The target is a GPP34 family phosphoprotein from an unclassified Opitutales bacterium, possibly a single domain of it. The binder is a nanobody.

Target sequence: MLTFAEEITLLALDDKTGTLMHLPERSLDFALAGALMLELAFKGRIDTDEAFVEVLNRKPTGDVMLDQAMSLIPNTPNLTIQSALARIAKKGDHWERKTLDSLVSKGVLTKKEDKFLWVMRERTYPILDNEKVREVHERIRSDVMDSDLTPPPRDVALIALMNACELSSAVFTPDELEKYRDRIEKISKMDFIAQAVAHSISEIQNAILEVIAFSGI

Starting nanobody: EVQLVESGGGLVQPGGSLRLSCAASGFTVDEYLVAWFRQAPGKEREGVSGISKSDDSTYYADSVKGRFTISSDNAKNTVYLQMNSLRPEDTAVYYCARRNRGVSSGSSLDELFYWGKGTLVTVSS

This is the structural model for those sequences.
């Protein structure tokens, strides 16, 4: 099963070049930070209350990336979600590399180092399993365009990350975005009354949007 | 704005040592991959060494392994390249560069990095 970090990375991957799309600097860093926080929330390790984050349980998750991300969230009274995101996003190139390496180990991508950039360990990640990459894109497109129903909670979280981090253009054409913008916003804000994580999705999305807007200055 | 200022180049005899410095502003060196490239006359620019503190990784070209050491000082926001056992073939303009995280690895070298102006290293008797 793919993590939020893995799925958001596949949405950002240019399938023609095997490289990540050109995005505003730090957008993917915050997308990965938000993905890690959402995964921790889905696993009951953190919860959010308005603008603040609380670590509920420091029991190891068994996932090295998640445990590392959790260790970056201090036990500080009134820690803002934005502050937690910034702490995690500071290691953005680490999260990116580990996520891509995990996708290689799962047989989704392969790793190819450019001879010209070998010393810098700059890499491309050609798609090895086109079905898995296509599935993520088609699933998100179907949730937005082919249904009025509430998507599964994990898809809501992924769409919220996509929307917050300006990745919608990687999945939808400009015409599709104009037609479905209100639907994407509605999905991103959906309240899952039966799901304890639903408010955390909305609050983490809002915190990402605020951080990205502020960084543009 | 992102700025990278190299210093420490000069003339040195074969077997000698130099330390290059890259003073950074507009970003913190511990959040990005920072690298040294070099370009000898008539040749293409080539990668020499890189450091990513966020990923706890260092990188070296085979031609410089064991002779060059990359390091950083976060308090001074500076990256260093210690060059030992220098050879005439190390003669080049050395450039400090920071990875542009908004640009994919398939892009041109000029787009992949923010570049300093370079510092000349000449290894000659």
């Amino acid at each position: 099963m793919l993590t939020f970090a893995e799925e958001i990375t596949l949405l950002a991957l240019d399938d023609k070049t095997g490289t990540l799309m050109h995005l505003p600097e730090r957008s993917l860093d915050f997308a990965l930070a938000g993905a890690l926080m959402l995964e921790l929330a889905f696993k009951g390790r953190i919860d959010t209350d308005e603008a603040f984050v609380e670590v509920l349980n420091r029991k190891p998750t068994g996932d090295v990336m998640l445990d590392q991300a959790m260790s970056l969230i201090p036990n500080t009274p009134n820690l803002t979600i934005q502050s937690a995101l910034a702490r995690i996003a500071k290691k953005g190139d680490h999260w990116e590399r580990k996520t891509l390496d995990s996708l290689v180990s799962k047989g989704v991508l392969t790793k190819k180092e450019d001879k010209f950039l070998w010393v810098m360990r700059e890499r491309t990640y050609p798609i090895l399993d086109n079905e898995k990459v296509r599935e993520v894109h088609e699933r998100i497109r179907s949730d937005v365009m082919d249904s009025d129903l509430t998507p599964p909670p994990r898809d809501v979280a992924l769409i919220a990350l996509m929307n917050a981090c300006e990745l919608s253009s990687a999945v939808f054409t400009p015409d599709e975005l104009e037609k479905y913008r209100d639907r994407i916003e509605k999905i991103s804000k959906m309240d899952f009354i039966a799901q304890a994580v639903a408010h955390s999705i909305s609050e983490i999305q809002n915190a990402i949007l605020e951080v990205i807007a502020f960084s543009g200055i | 704005e992102v700025q990278l200022v190299e210093s420490g180049g000069g003339l040195v005899q074969p077997g000698g040592s130099l330390r290059l410095s890259c003073a950074a502003s507009g970003f913190t060196v511990d959040e990005y991959l920072v690298a040294w490239f070099r370009q000898a006359p008539g040749k293409e620019r080539e990668g020499v060494s890189g450091i990513s503190k966020s990923d706890d990784s260092t990188y070296y070209a085979d031609s410089v392994k064991g002779r060059f050491t990359i390091s950083s000082d976060n308090a001074k926001n500076t990256v260093y390249l210690q060059m030992n056992s220098l050879r005439p073939e190390d003669t080049a303009v050395y450039y400090c560069a920071r990875r542009n995280r908004g640009v994919s690895s398939g892009s041109s070298l000029d787009e992949l990095f923010y570049w300093g102006k370079g510092t000349l290293v000449t290894v000659s008797s």

The site combines charged helical residues (Asp29 and the stretch from Lys90 to Arg97) with loops spanning Thr19 to Arg26 and Leu117 to Glu122. Numbering runs sequentially along each chain, without an antibody scheme. All structures and binding outcomes here are predictions, with no measurements behind them.

## Variant 1: Gly102Ala

Calculations indicate that Gly102Ala, in CDR3, disfavors complex formation relative to the starting design. The binder's glycine makes a backbone-to-backbone hydrogen bond with target Leu23, whereas the alanine variant cannot be placed reliably. Such a close approach may leave no room for a methyl group.

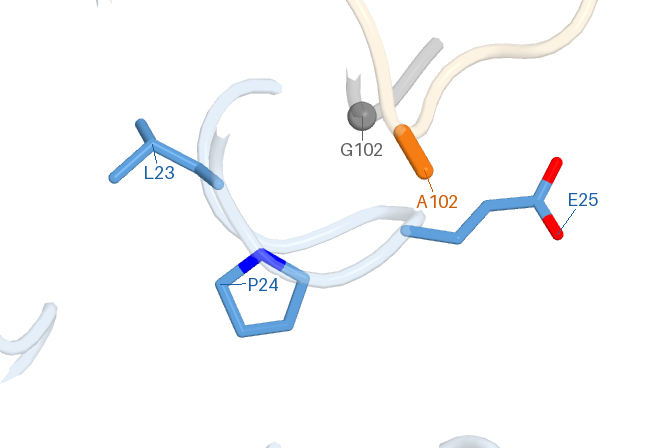
Gly102Ala beside target Leu23, Pro24 and Glu25, with old side chains gray, new ones orange and target residues blue. Each close-up shows one of several predicted models, with close polar atoms joined by dashes; only those that persist from model to model count as bonds in the text.

## Variant 2: Ser54Tyr

The Ser54Tyr variant is a weaker predicted binder than the starting design. This CDR2 serine rests against target Lys91 and hydrogen-bonds to Asp93. With tyrosine the binding mode is uncertain, perhaps because the ring is too bulky.

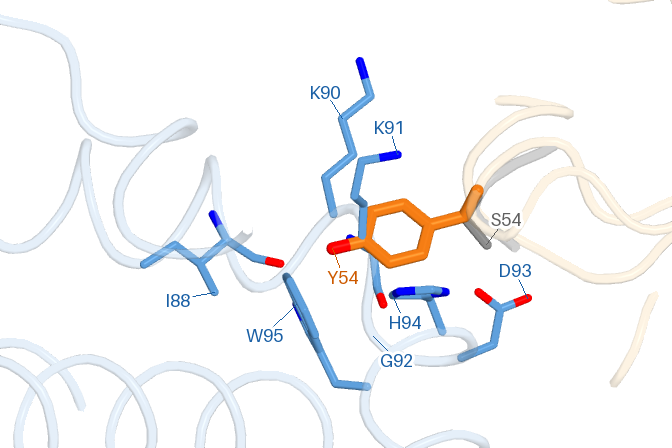
Ser54Tyr, overlaid on the earlier pose, near target Lys91 and Asp93.

## Variant 3: Ser105Glu

The modelled outcome of Ser105Glu is a loss. In CDR3, the serine hydrogen-bonds to the backbone of target Arg123. The variant finds no dependable pose, possibly because glutamate brings extra length and negative charge near target Glu122.

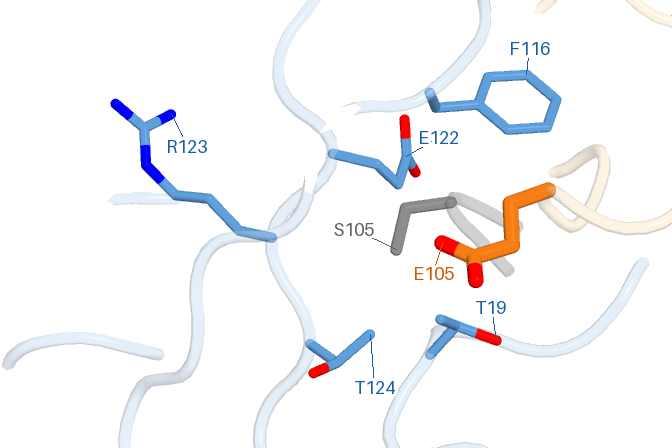
Ser105Glu near target Glu122 and Arg123.

## Variant 4: Arg101Lys

The predicted affinity conferred by Arg101Lys exceeds that of the starting design, making this variant the current lead. In CDR3, arginine forms salt bridges with target Asp29 and Glu96. Lysine pairs with Asp29 and Asp93 instead and retains the backbone hydrogen bond to Glu25, though it approaches the like-charged Arg26. Its compact tip may suit this acidic cluster better.

Elsewhere, binder Tyr32 gains contact with target Glu25, and binder Lys53 and Ser54 gain hydrogen bonds to Lys91 and Lys90. Binder Phe37 leaves target Met120, while Ser54 and Asp55 lose hydrogen bonds to Asp93 and His94.

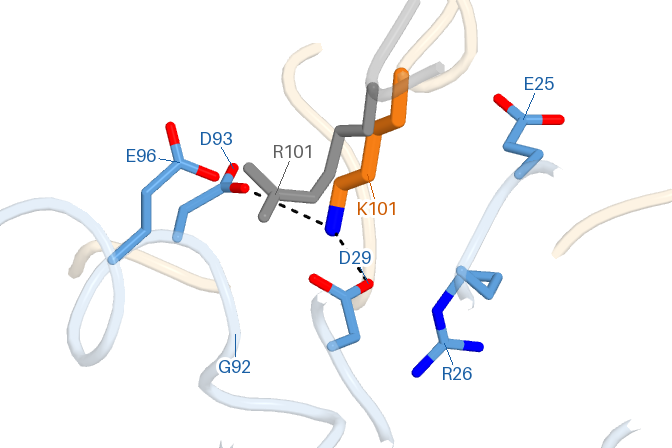
Arg101Lys among target Asp29, Asp93 and Glu96.

## Variant 5: Arg98His, Lys101Gly, Leu109Trp

Calculations indicate that Arg98His, Lys101Gly and Leu109Trp together strongly disfavor binding. These CDR3 substitutions remove the residues that pair with target Glu25, Asp29 and Asp93, and enlarge one that only grazes Leu117. No reliable pose remains. Lost charge pairing is a likely cause, but the effects cannot be separated.

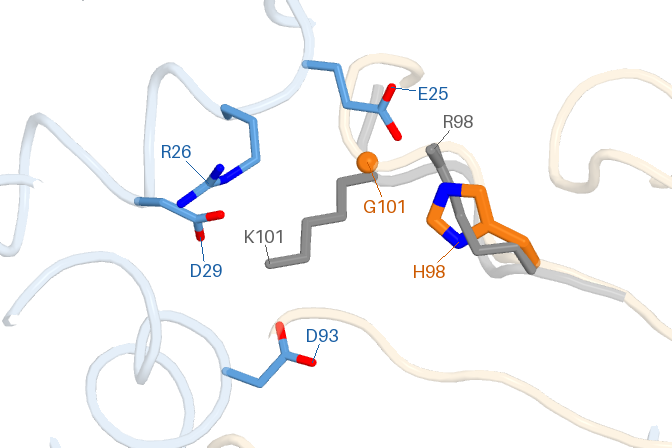
Arg98His and Lys101Gly, overlaid on the earlier pose, near target Glu25, Asp29 and Asp93.

## Variant 6: Asp30Ile

Set against the current lead, Asp30Ile is a much weaker predicted binder. The CDR1 aspartate forms a salt bridge with target Lys90. Isoleucine cannot, which probably explains why the complex becomes poorly defined.

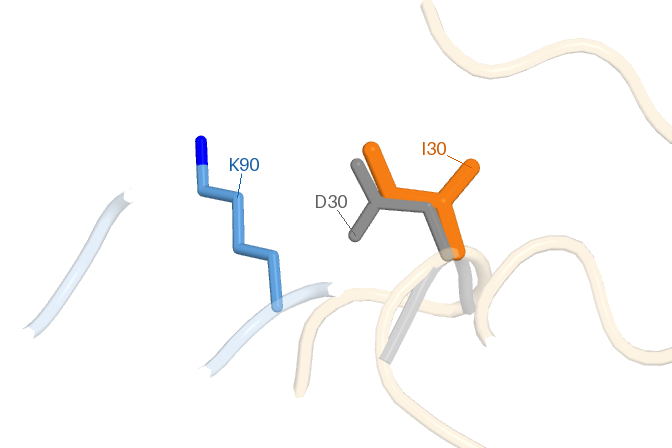
Asp30Ile beside target Lys90.

## Variant 7: Asp55Trp

For Asp55Trp, the computed result is a large loss. The CDR2 aspartate lies against target Asp93 and forms a salt bridge with Arg97. Tryptophan adds bulk and removes the charge, and either could account for the unresolved binding mode.

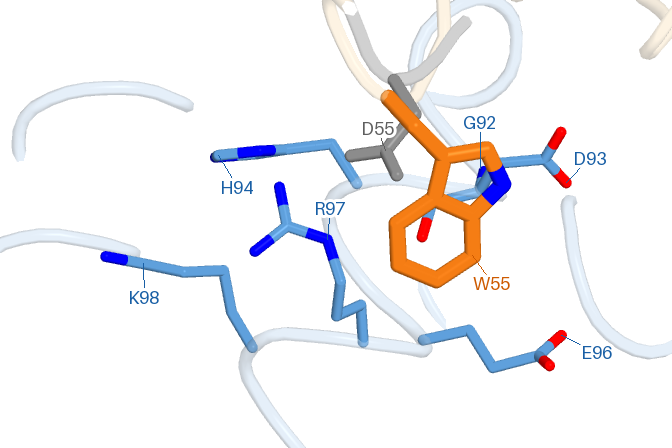
Asp55Trp, overlaid on the earlier pose, near target Asp93, His94 and Arg97.

## Variant 8: Glu31Gln

Predicted affinity with Glu31Gln trails the current lead by far. This CDR1 glutamate forms a salt bridge with target Arg26 and touches Lys90, while glutamine keeps only a hydrogen bond to Arg26. Binder Lys101 no longer sits near Arg26, but any relief is insufficient. Since the two side chains are similar in shape, charge appears to be what matters.

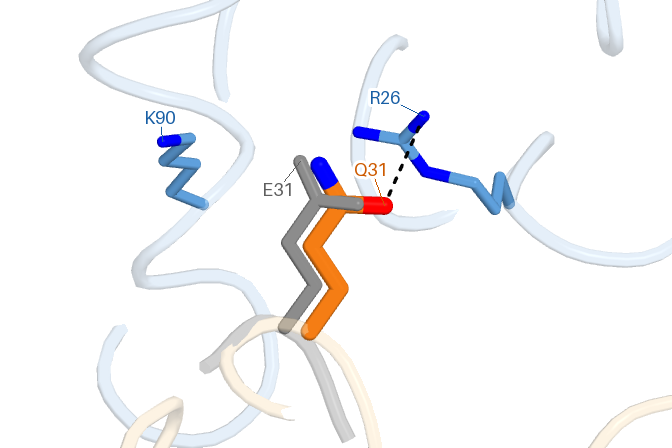
Glu31Gln with target Arg26 and Lys90.

## Variant 9: Asp55Gln

Calculations indicate that Asp55Gln strongly disfavors complex formation. Glutamine is polar and far smaller than tryptophan, yet it too leaves the pose uncertain. Both substitutions remove the charge facing target Arg97, suggesting that this salt bridge is important.

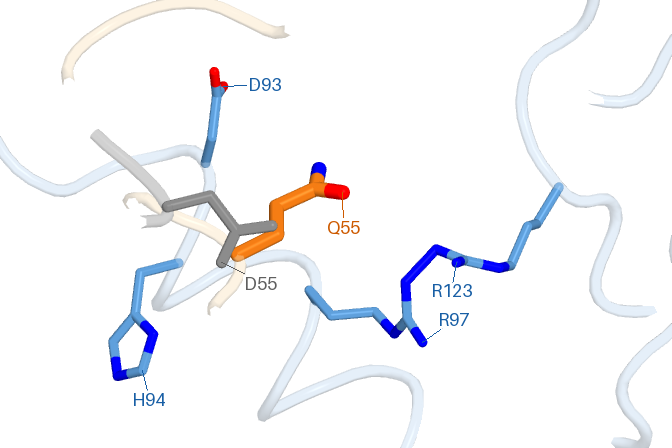
Asp55Gln near target Asp93, His94 and Arg97.

## Variant 10: Ser104Pro

The Ser104Pro variant is a stronger predicted binder and becomes the current lead. In CDR3, it trades serine's hydrogen bond to target Thr19 for contact between the proline ring and His22. Proline also restricts the backbone, which may hold the loop in a suitable shape.

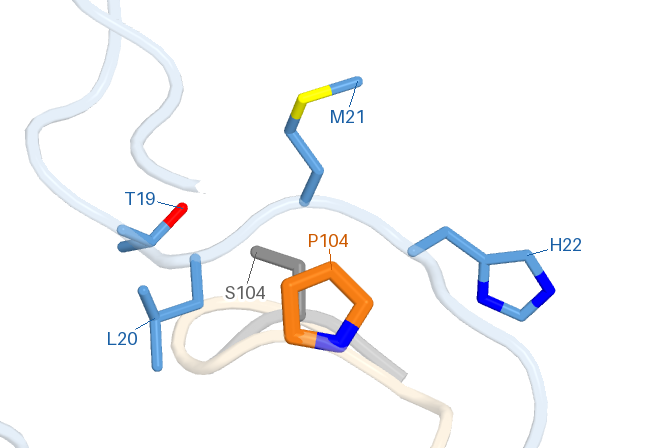
Ser104Pro along target Thr19 to His22.

## Variant 11: Ser54Trp

The modelled effect of Ser54Trp is a large loss. In the current lead, Ser54 hydrogen-bonds to the target backbone at Lys90, Gly92, Asp93 and His94. Tryptophan, like tyrosine, yields no convincing complex, consistent with a tight polar niche that excludes rings.

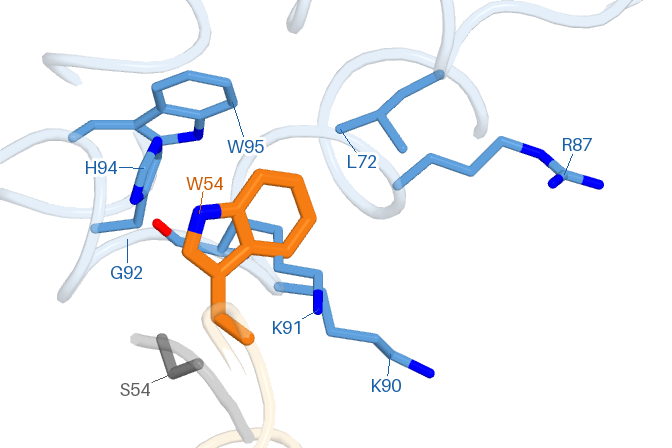
Ser54Trp, overlaid on the earlier pose, near target Lys90, Gly92 and His94.

## Variant 12: Lys101Arg, Gly102Tyr, Ser105Ala

With Lys101Arg, Gly102Tyr and Ser105Ala, expected affinity falls far below the current lead's, and the pose is unreliable. The variant restores the less favored arginine, adds a ring where the binder's backbone meets target His22 and Leu23, and removes a hydroxyl bonded to Glu122. Crowding at position 102 would fit the Gly102Ala result, but is not isolated here.

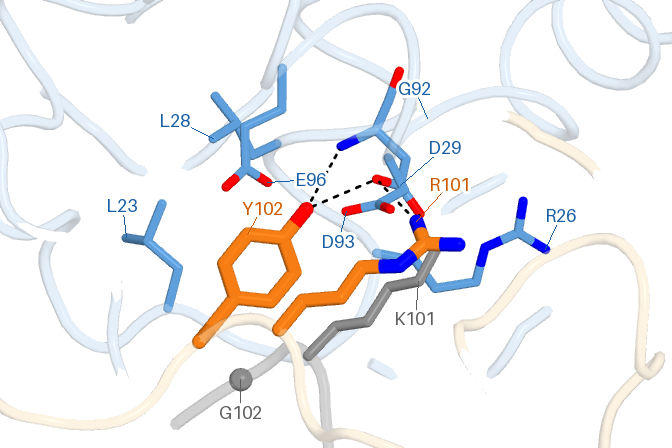
Lys101Arg and Gly102Tyr near target Leu23, Asp29 and Asp93.

## Variant 13: Ser52Asn, Lys53Gln, Ser107Tyr

Calculations indicate that Ser52Asn, Lys53Gln and Ser107Tyr together strongly favor binding, and this variant becomes the current lead. In CDR2, Asn52 preserves the hydrogen bond to target Asp93, and Gln53 the backbone bond to Lys91. In CDR3, Tyr107 brushes target His22, where serine had no steady contact. Binder Asp55 and Val103 gain contacts with target His94 and His22.

These modest shifts do not fully explain the gain. Removing a positive charge near target Lys91 might help, but no substitution can be credited alone.

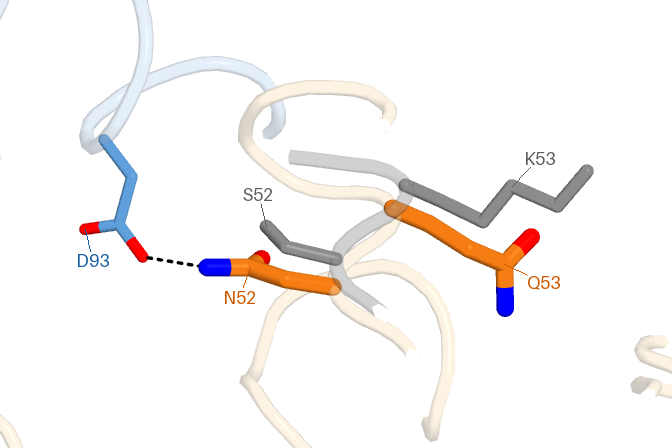
Ser52Asn and Lys53Gln with target Asp93.

## Variant 14: Tyr32Lys, Tyr107Trp, Leu112His

The Tyr32Lys, Tyr107Trp and Leu112His variant is predicted to bind much more weakly than the current lead. In CDR1, Tyr32 lies against target Glu25 and Arg26; lysine instead pairs with Asp29 but sits near the positive Arg26. Trp107 has no steady contact, and His112, like leucine, only skims target Leu117.

Binder Lys101 gains a salt bridge to Glu96 but loses its Glu25 hydrogen bond and close fit against Asp29. Gly102 gains a bond to target His22, while Glu31 leaves Lys90. The new bonds apparently do not offset the disruption.

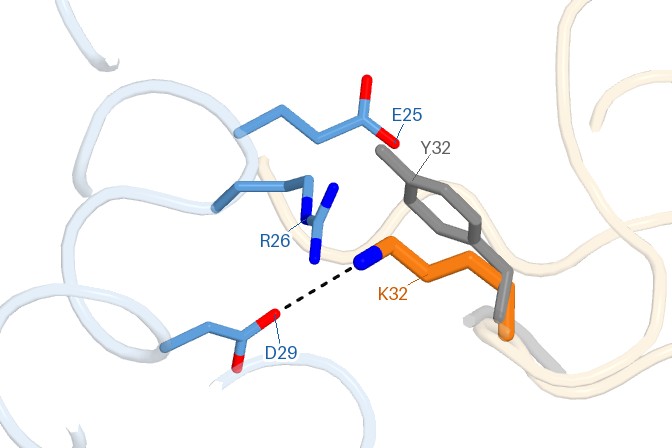
Tyr32Lys among target Glu25, Arg26 and Asp29.

## Variant 15: Asp55Tyr, Arg98Thr, Ser105Asn

Combining Asp55Tyr, Arg98Thr and Ser105Asn brings a large computed loss, with no well-defined complex. The variant gives up salt bridges to target Arg97 and Glu25 and alters the residue against Glu122. Earlier results suggest that losing Asp55 could suffice.

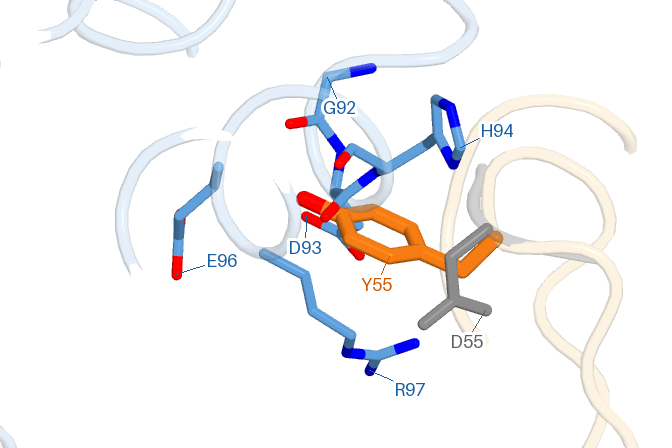
Asp55Tyr, overlaid on the earlier pose, near target Asp93, His94 and Arg97.

## Variant 16: Asn100Leu

Predicted affinity with Asn100Leu roughly equals that of the current lead, so the substitution is not kept. Either side chain makes only marginal contact with target Glu25, which probably explains the tolerance at this CDR3 position.

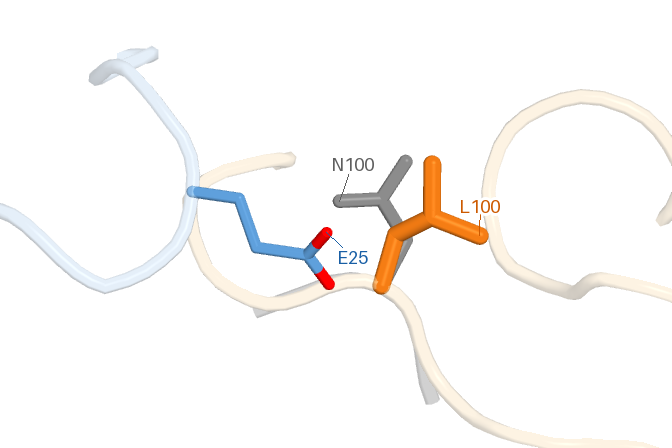
Asn100Leu near target Glu25.

## Variant 17: Asn52Gln, Arg98Ser, Gly102Tyr

Calculations indicate that Asn52Gln, Arg98Ser and Gly102Tyr together strongly disfavor binding. They lengthen the side chain bonded to target Asp93, remove the salt bridge to Glu25 and add bulk beside Leu23. The variant has no trustworthy pose, and any of these changes could contribute.

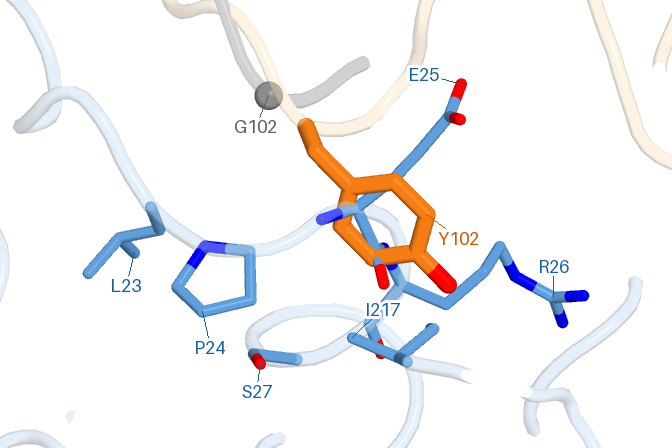
Gly102Tyr, overlaid on the earlier pose, near target Leu23, Pro24 and Glu25.

## What the predictions favor

The best design is variant 13, which carries Ser52Asn, Lys53Gln, Arg101Lys, Ser104Pro and Ser107Tyr. It is predicted to bind far better than the starting nanobody, with a confidently modelled interface.

Final nanobody: EVQLVESGGGLVQPGGSLRLSCAASGFTVDEYLVAWFRQAPGKEREGVSGINQSDDSTYYADSVKGRFTISSDNAKNTVYLQMNSLRPEDTAVYYCARRNKGVPSGYSLDELFYWGKGTLVTVSS

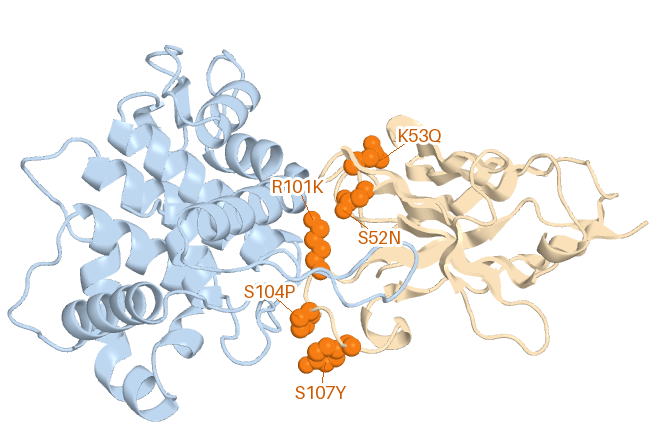
The final complex, with the target pale blue, the binder pale orange and substituted side chains as orange spheres.

The predictions favor matched charges: binder Asp30, Glu31 and Asp55 facing target Lys90, Arg26 and Arg97, and lysine over arginine at binder position 101, facing Asp29 and Asp93. Binder Arg98, paired with target Glu25, and Tyr32, against Glu25 and Arg26, also look worth keeping, although they are changed only in combinations.

Where the binder meets the target backbone, the models prefer small residues: serine at 54, glycine at 102 and serine at 105. Proline suits position 104, against target Met21 and His22, and Asn52, Gln53 and Tyr107 are supported as a set. Binder Phe37, Tyr59 and Phe113 cover the hydrophobic stretch from target Trp118 to Met120, though no variant tests them.

The changes to avoid, on these predictions, are neutralizing the binder's acids at 30, 31 and 55, placing rings at 54, enlarging Gly102 and putting glutamate at 105.